# Designing a nanobody against a thioredoxin family protein

The target is a thioredoxin family protein from the Terrabacteria group.

Target sequence: MKIVKISAIWCGGCLVMNKVWENIKRNYPSIEIISLDFDMDSEEVEKYNVGEILPVTIFYKNDNEVKRINGEVKEQVLIDVIEELK

Starting nanobody (numbered sequentially, not by an antibody scheme): QVQLQESGGGLVQPGGSLRLSCAASGSFSGDYAMGWYRQAPGKQREPVAISFDEDIFKYAEPVKGRFTISRDNAQNKVYLQMNSLKPEDTAVYYCWLKDIRTMKRSWGQGTQVTVSS

Computed backbone of the complex, before any changes:
């Protein structure tokens, strides 16, 4: 499983989720998590067709996108998706 | 409309320093990011450093440890202190503003930085 997360330094919801991501990394160390900055990694970010709502969290299984979440969510929402896709 | 005025570019020897300034004026919200992009001849415009408020910053990898962005919110100015300059830093440096409420991006006209021995 691979997760791509897209954030920005001006994004309030992205800042709130920093601790959520630390907990996810600690509890799921085998998941590859790719962090992209909307402004600093803009060329790469274009490949994911991201709108204006940040953060964006994209779940991949076998190199295929299987779920996308737009906006701030509680940690349990991410955990529920991870456990469903395992 | 947003108006961005850059200053501080010039010619400098490798290892030297320059300080860029940019002042923003016109119509934009109180929620905005400011920063610097650069474009070398024949290359795509690339980010250098961005700021949000006076204490949140991010830098491109090639400039980390050498460049410092700072911001004066009272004057709507952003600065780029460029130390240990290298020939590969030669580019036109563009001031940039993103209004977070409208997501509109605005660009300055650019200031040339040339690093050559």
């Amino acid at each position: 499983m691979k997760i791509v997360k897209i954030s920005a330094i001006w994004c309030g919801g992205c800042l709130v989720m920093n601790k959520v991501w630390e907990n996810i990394k600690r509890n799921y160390p085998s998941i590859e998590i790719i962090s992209l900055d909307f402004d600093m990694d803009s060329e790469e970010v274009e490949k994911y067709n991201v709108g204006e709502i940040l953060p964006v969290t994209i779940f991949y299984k076998n190199d295929n996108e299987v779920k996308r979440i737009n906006g701030e969510v509680k940690e349990q929402v991410l955990i529920d998706v991870i456990e469903e896709l395992k | 409309q947003v108006q961005l005025q850059e200053s501080g570019g010039g010619l400098v020897q490798p290892g030297g320093s320059l300080r860029l300034s940019c002042a923003a004026s016109g119509s934009f919200s109180g929620d905005y990011a400011m920063g610097w992009y650069r474009q070398a001849p024949g290359k795509q415009r690339e980010p250098v450093a961005i700021s949000f408020d006076e204490d949140i910053f991010k830098y491109a990898e090639p400039v980390k440890g050498r460049f410092t962005i700072s911001r004066d919110n009272a004057q709507n100015k952003v600065y780029l202190q460029m130390n240990s300059l290298k020939p590969e830093d030669t580019a036109v440096y563009y001031c940039w503003l993103k209004d977070i409420r409208t997501m509109k991006r605005s660009w300055g006209q650019g200031t040339q930085v040339t690093v050559s021995s």

All structures and binding outcomes here are computer predictions, not measurements.

## Step 1: positions 33, 51 and 57

The binder changes alanine 33 to valine in CDR1, and serine 51 to isoleucine and phenylalanine 57 to threonine in CDR2. Predicted affinity increases. Ala33 only grazes target Trp10, whereas the larger Val33 rests against it. Ile51 and Thr57 merely brush target Ile9, and binder Ile50 loses contact with target Asp39. Better nonpolar packing around the tryptophan is a plausible cause, though no substitution is isolated. All three enter the parent sequence, the best design so far.

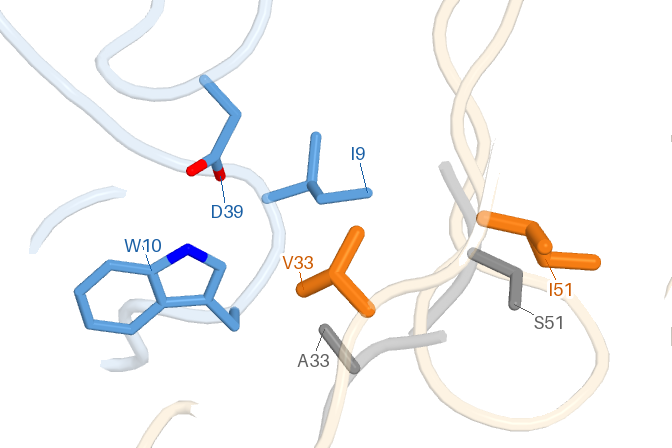
Alanine 33 to valine and serine 51 to isoleucine near target Ile9, Trp10 and Asp39, with old side chains gray, new ones orange and target residues blue. In every panel, a dashed line is a polar contact in that particular model; the discussion ignores those that don't recur across predictions.

## Step 2: positions 51, 52 and 55

Changing isoleucine 51 to serine, phenylalanine 52 to alanine and aspartate 55 to glutamate is predicted to be damaging. Position 51 stays marginal, and 55 has no lasting contact either way. Ala52 still meets target Ile9 and Trp10, but a methyl group covers much less surface than a ring, making it the likeliest cause. The parent sequence stands.

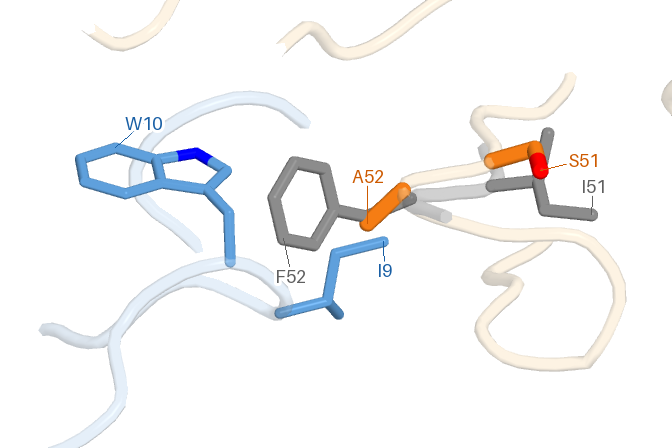
Phenylalanine 52 to alanine and isoleucine 51 to serine beside target Ile9 and Trp10.

## Step 3: position 58

Lysine 58 to methionine, in CDR2, is predicted to be tolerated. Both side chains lie against target Ile9, Asp37 and Met40, which suggests that a long, flexible chain matters more here than a positive charge. With nothing gained, Lys58 stays.

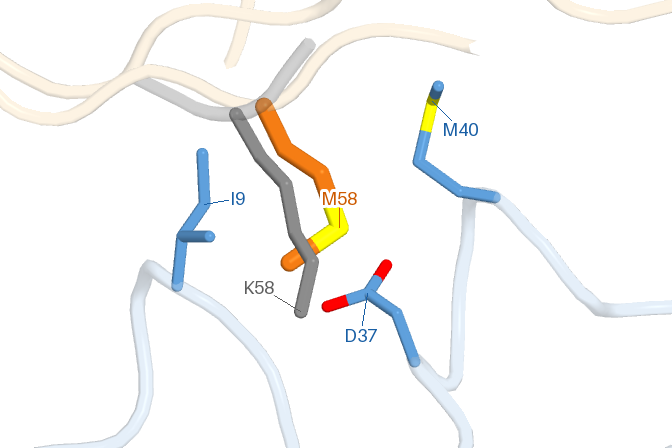
Lysine 58 to methionine among target Ile9, Asp37 and Met40.

## Step 4: positions 33, 51 and 52

With valine 33 to leucine, isoleucine 51 to serine and phenylalanine 52 to tyrosine, predicted affinity holds steady. Leu33 reaches beyond target Trp10 to Ile9 and Asp39 without net benefit, while the other positions keep their contacts. Ser51 appears here without an overall penalty, which adds to the suspicion on Ala52 in step 2. None of these is kept.

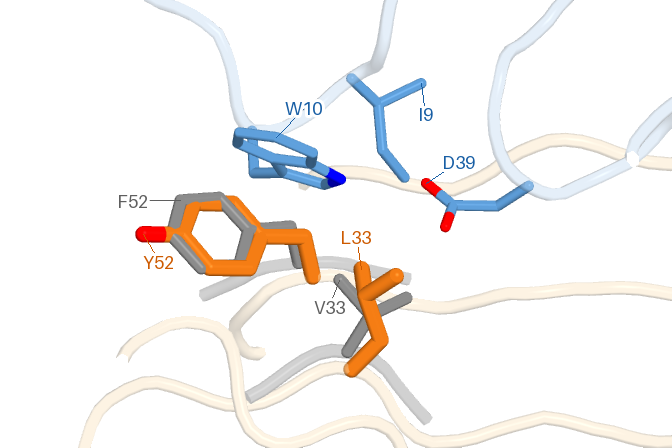
Valine 33 to leucine and phenylalanine 52 to tyrosine near target Ile9, Trp10 and Asp39.

## Step 5: position 52

On its own, phenylalanine 52 to tyrosine leaves predicted affinity about the same. Either ring sits against target Ile9 and Trp10, so the added hydroxyl seems to fit without contributing. The parent sequence retains Phe52.

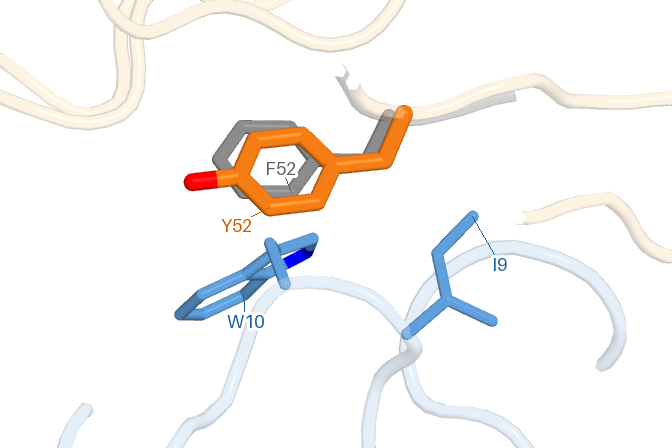
Phenylalanine 52 to tyrosine against target Ile9 and Trp10.

## Step 6: positions 50 and 56

CDR2 takes isoleucine 50 to proline and isoleucine 56 to threonine, and predicted affinity decreases. Position 50 still touches target Ile9 and Met40, and 56 still touches Ile9. Binder Lys58 trades packing against target Asp37 for a salt bridge with it, which does not rescue the design. Both new side chains offer less nonpolar surface, and proline may strain the backbone. The pair is discarded.

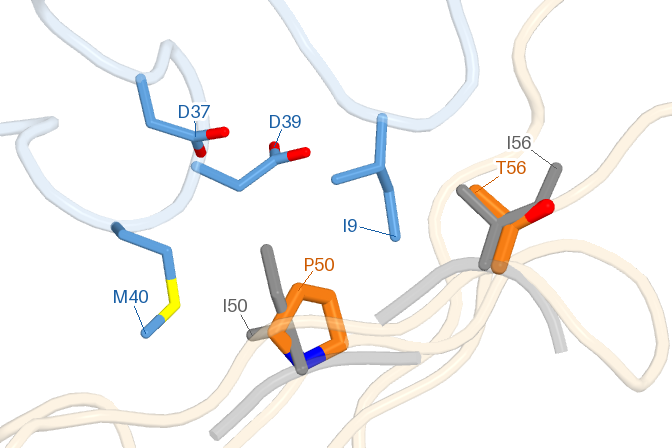
Isoleucine 50 to proline and isoleucine 56 to threonine near target Ile9, Asp37, Asp39 and Met40.

## Step 7: positions 58 and 103

Lysine 58 to histidine, together with methionine 103 to isoleucine in CDR3, is predicted to be damaging. His58 keeps target Asp37 and Met40 but misses Ile9, while Ile103 keeps target Phe38 but misses Trp10. Binder Tyr37 and Trp96 also lose their contacts with target Asp39, although binder Arg105 gains a hydrogen bond to its backbone. Shorter, less flexible side chains may fit this surface poorly. Neither is adopted.

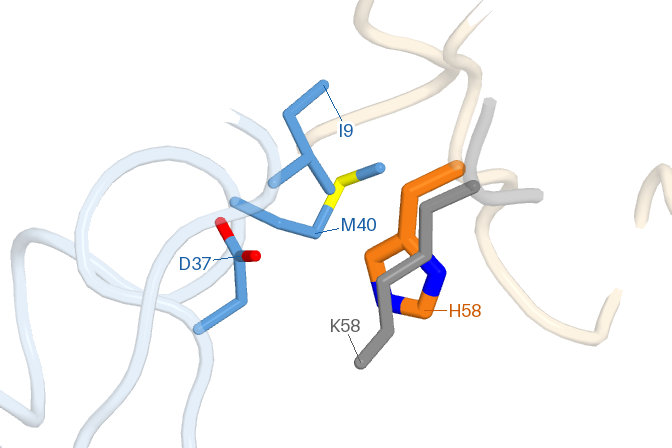
Lysine 58 to histidine beside target Ile9, Asp37 and Met40.

## Step 8: positions 52 and 56

Phenylalanine 52 to tyrosine returns, now with isoleucine 56 to arginine, and the pair is predicted to be advantageous. Tyr52 preserves the contacts with target Ile9 and Trp10. Arg56 keeps target Ile9 and extends to Leu15, while binder Lys58 lets go of Ile9. Since Tyr52 alone is neutral in step 5, the gain probably comes from the arginine, whose long chain can lie along nonpolar residues. Both join the parent sequence.

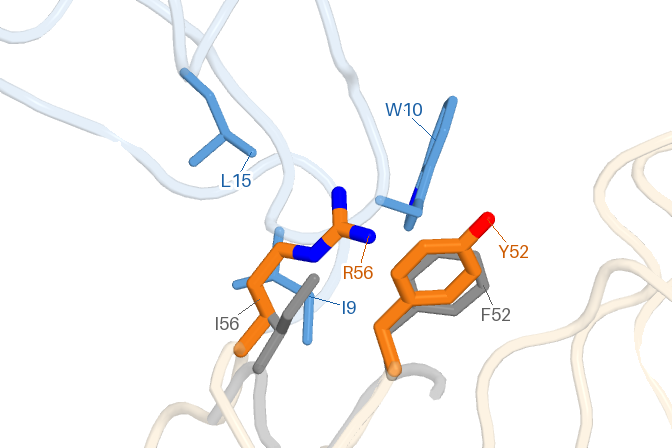
Phenylalanine 52 to tyrosine and isoleucine 56 to arginine with target Ile9, Trp10 and Leu15.

## Step 9: positions 51 and 58

After isoleucine 51 to phenylalanine and lysine 58 to tyrosine, predicted affinity decreases sharply. No reliable binding arrangement emerges, so there are no new contacts to read. A rigid ring may not fit where Lys58 meets target Asp37 and Met40, or Phe51 may distort CDR2. The parent sequence is unchanged.

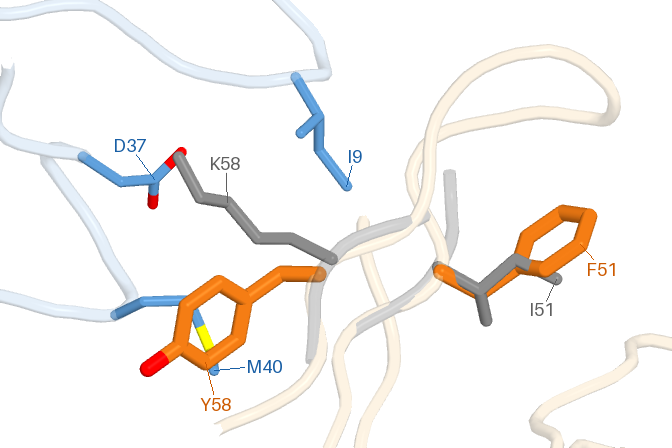
Lysine 58 to tyrosine and isoleucine 51 to phenylalanine, laid onto the earlier pose near target Ile9, Asp37 and Met40.

## Step 10: positions 57 and 96

Threonine 57 to isoleucine and, in CDR3, tryptophan 96 to aspartate are together predicted to be tolerated. Position 57 still only skims target Ile9. Asp96 gives up the tryptophan's contact with target Asp39, while binder Arg105 forms hydrogen bonds to the Asp39 backbone and target Ser42. Either Trp96 contributes little or those bonds compensate. Neither substitution is carried forward.

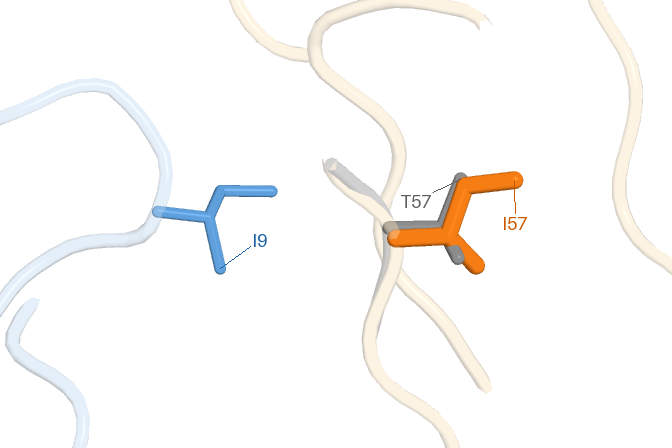
Threonine 57 to isoleucine near target Ile9.

## Step 11: positions 57, 58 and 100

This step combines threonine 57 to asparagine, lysine 58 to isoleucine and, in CDR3, isoleucine 100 to phenylalanine. Predicted affinity decreases greatly, and the binder cannot be placed with confidence. In the parent sequence, Lys58 meets target Asp37 and Met40, and Ile100 meets target Trp10. Branching at 58 or extra bulk at 100 could spoil the fit, but the causes cannot be separated. All three are dropped.

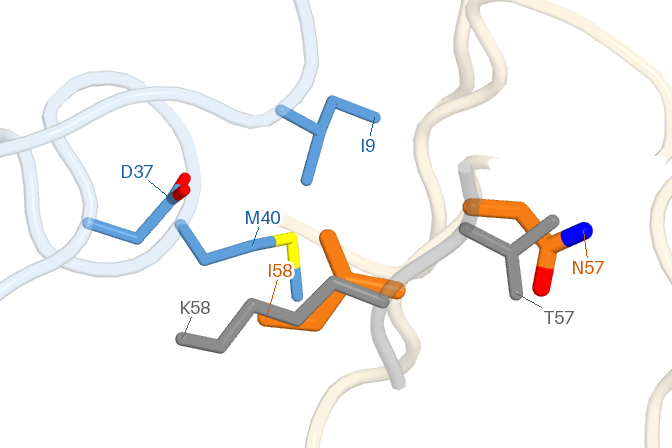
Lysine 58 to isoleucine and threonine 57 to asparagine with target Ile9, Asp37 and Met40.

## Step 12: positions 52, 56 and 59

The substitutions are tyrosine 52 to phenylalanine, arginine 56 to valine and tyrosine 59 to leucine. Predicted affinity decreases. Phe52 keeps the same partners, and position 59 remains at the fringe of target Met40. Val56 touches target Ile9 but falls short of Leu15, making lost reach a reasonable explanation. A new salt bridge between binder Arg105 and target Asp39 does not offset the loss, and the parent sequence stays.

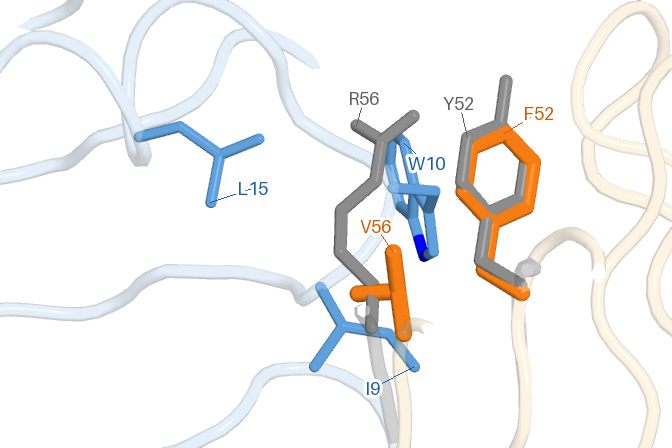
Tyrosine 52 to phenylalanine and arginine 56 to valine near target Ile9, Trp10 and Leu15.

## Step 13: position 105

Arginine 105 to glutamate, in CDR3, is predicted to be advantageous. Arg105 has no consistent partner in the parent sequence, and Glu105 lies near target Asp39, where like charges should repel. Binder Val33 gains contact with target Ile9, hinting at a small adjustment in fit, but the contacts do not really explain the result. Glu105 is carried forward.

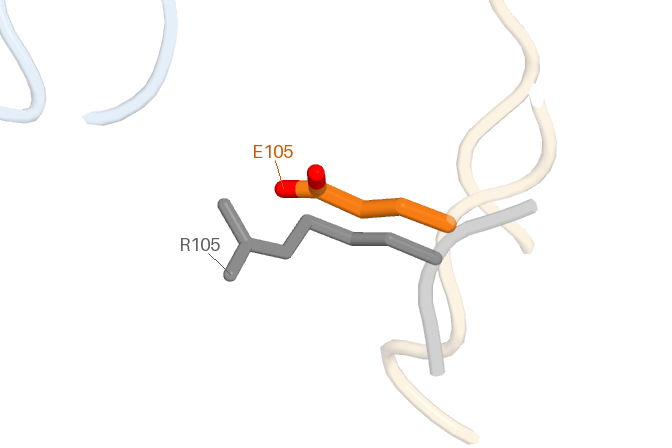
Arginine 105 to glutamate, with no target residue close enough to be drawn.

## Step 14: position 56

Arginine 56 to valine, now alone, is predicted to be severely damaging. In the current parent sequence, Arg56 lies against target Ile9, though no longer Leu15. With valine, the binder docks differently and position 56 meets target Ser35 instead. The arginine therefore seems to help hold this orientation, and it is retained.

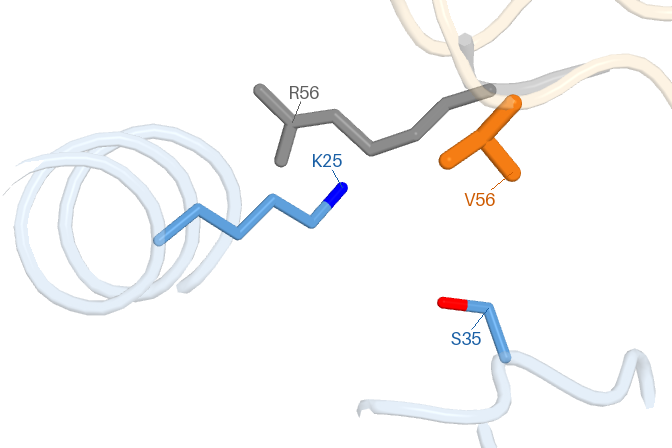
Arginine 56 to valine near target Lys25 and Ser35, with the old binder laid onto the new pose.

## Step 15: positions 56 and 98

Pairing arginine 56 to glycine with lysine 98 to arginine, in CDR3, brings a large decrease in predicted affinity. The binder shifts, and Gly56 has no stable contact. Arg98 abandons the lysine's salt bridge with target Asp39, instead touching target Leu15 and hydrogen bonding to the Ile9 backbone. Binder Val33 loses target Ile9, and binder Glu105 leaves Asp39. Given step 14, removing Arg56 could be enough to explain the loss. Both substitutions are rejected.

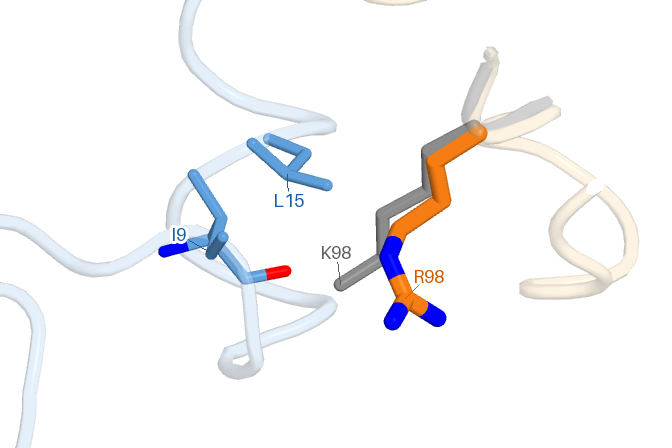
Lysine 98 to arginine near target Ile9 and Leu15, with the old binder laid onto the new pose.

## Step 16: position 33

With valine 33 to arginine, predicted affinity decreases steeply, and no trustworthy complex forms. Val33 nestles against target Ile9 and Trp10. Alanine, valine and leucine all fit at this position, so a long, charged side chain is probably too large or too polar. Val33 remains.

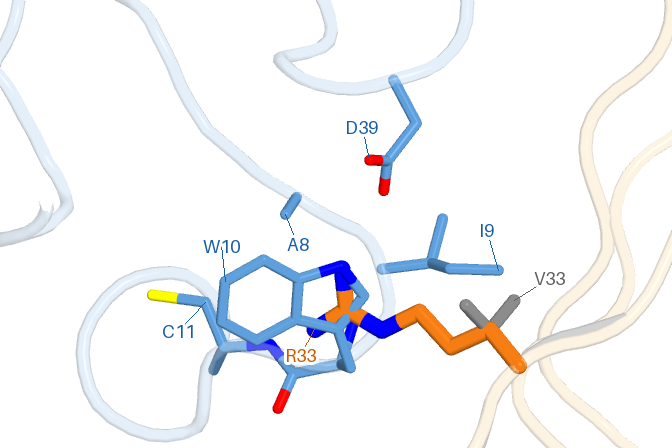
Valine 33 to arginine, laid onto the earlier pose among target Ala8, Ile9, Trp10, Cys11 and Asp39.

## Step 17: positions 52 and 98

Tyrosine 52 to isoleucine plus lysine 98 to asparagine is predicted to be highly damaging, leaving the binder's placement uncertain. The pair removes both the ring that covers target Ile9 and Trp10 and the charge that pairs with target Asp39. Either loss could be responsible, and the parent sequence is kept.

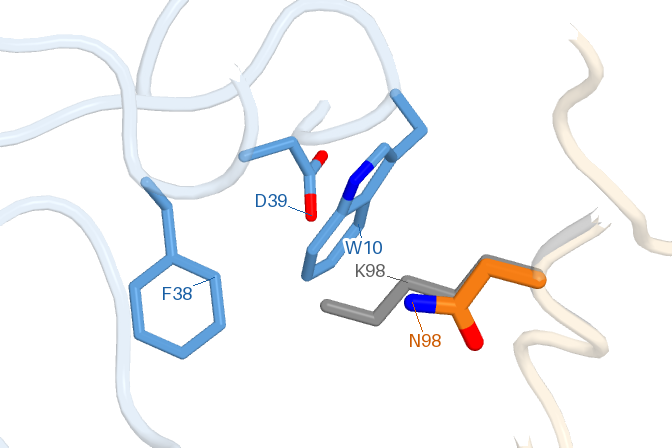
Lysine 98 to asparagine, laid onto the earlier pose near target Trp10, Phe38 and Asp39.

## Step 18: positions 50, 56 and 100

The binder receives isoleucine 50 to tyrosine, arginine 56 to tryptophan and isoleucine 100 to glutamate. Predicted affinity decreases markedly, and the binder slides. Tyr50 keeps target Ile9 and Met40, but Trp56 moves to target Asn18 and Ser35, and Glu100 leaves target Trp10 for Leu15 and a hydrogen bond with Asn18. Binder Val33 and Tyr52 also lose Trp10, and binder Tyr37 loses its bond to the target Asp39 backbone.

Binder Asp53 now approaches the like-charged target Glu22, while binder Lys58 bonds to the target Ser35 backbone and forms a salt bridge with target Asp41. The new polar contacts apparently cannot replace the packing around Trp10. None of the three is kept.

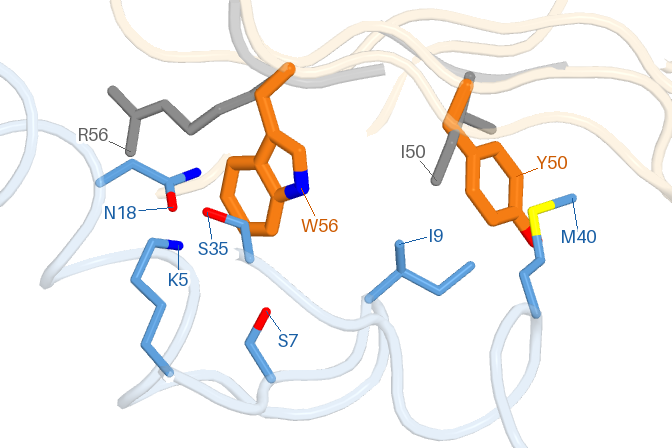
Isoleucine 50 to tyrosine and arginine 56 to tryptophan near target Ile9, Asn18, Ser35 and Met40, with the old binder laid onto the new pose.

## The best design

The design from step 13 is the best overall, carrying Val33, Ile51, Tyr52, Arg56, Thr57 and Glu105. Its predicted affinity is far higher than the starting nanobody's, with moderate confidence in the modelled interface.

Final sequence: QVQLQESGGGLVQPGGSLRLSCAASGSFSGDYVMGWYRQAPGKQREPVAIIYDEDRTKYAEPVKGRFTISRDNAQNKVYLQMNSLKPEDTAVYYCWLKDIRTMKESWGQGTQVTVSS

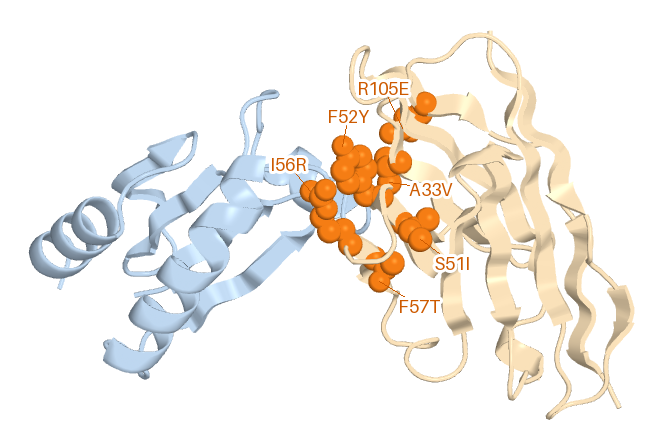
The final complex, with the target pale blue, the binder pale orange and side chains that differ from the start as orange spheres.

## What this target wants from a binder

The predictions favor close nonpolar packing around target Ile9 and Trp10. The binder supplies a compact hydrophobic side chain at 33, an aromatic ring at 52, Ile50 against Ile9, and Ile100 and Met103 against Trp10. Arginine is favored at 56, where valine alone causes a large predicted loss.

Target Asp37 and Met40 appear to suit a long, flexible chain at binder position 58, either lysine or methionine, with binder Ile50 and framework Pro47 also covering Met40. Target Asp39 takes a salt bridge from binder Lys98 and a backbone hydrogen bond from framework Tyr37. Binder positions 51, 57 and 96 seem more permissive, and glutamate is favored over arginine at 105 for unclear reasons.

The predictions argue most directly against arginine at 33 and valine at 56. They also discourage removing the ring at 52, placing rings or branches at 58, and replacing Ile50, Lys98, Ile100 or Met103, although that evidence comes only from combined substitutions. An added salt bridge or hydrogen bond does not by itself signal higher predicted affinity, so keeping Ile9 and Trp10 covered comes first.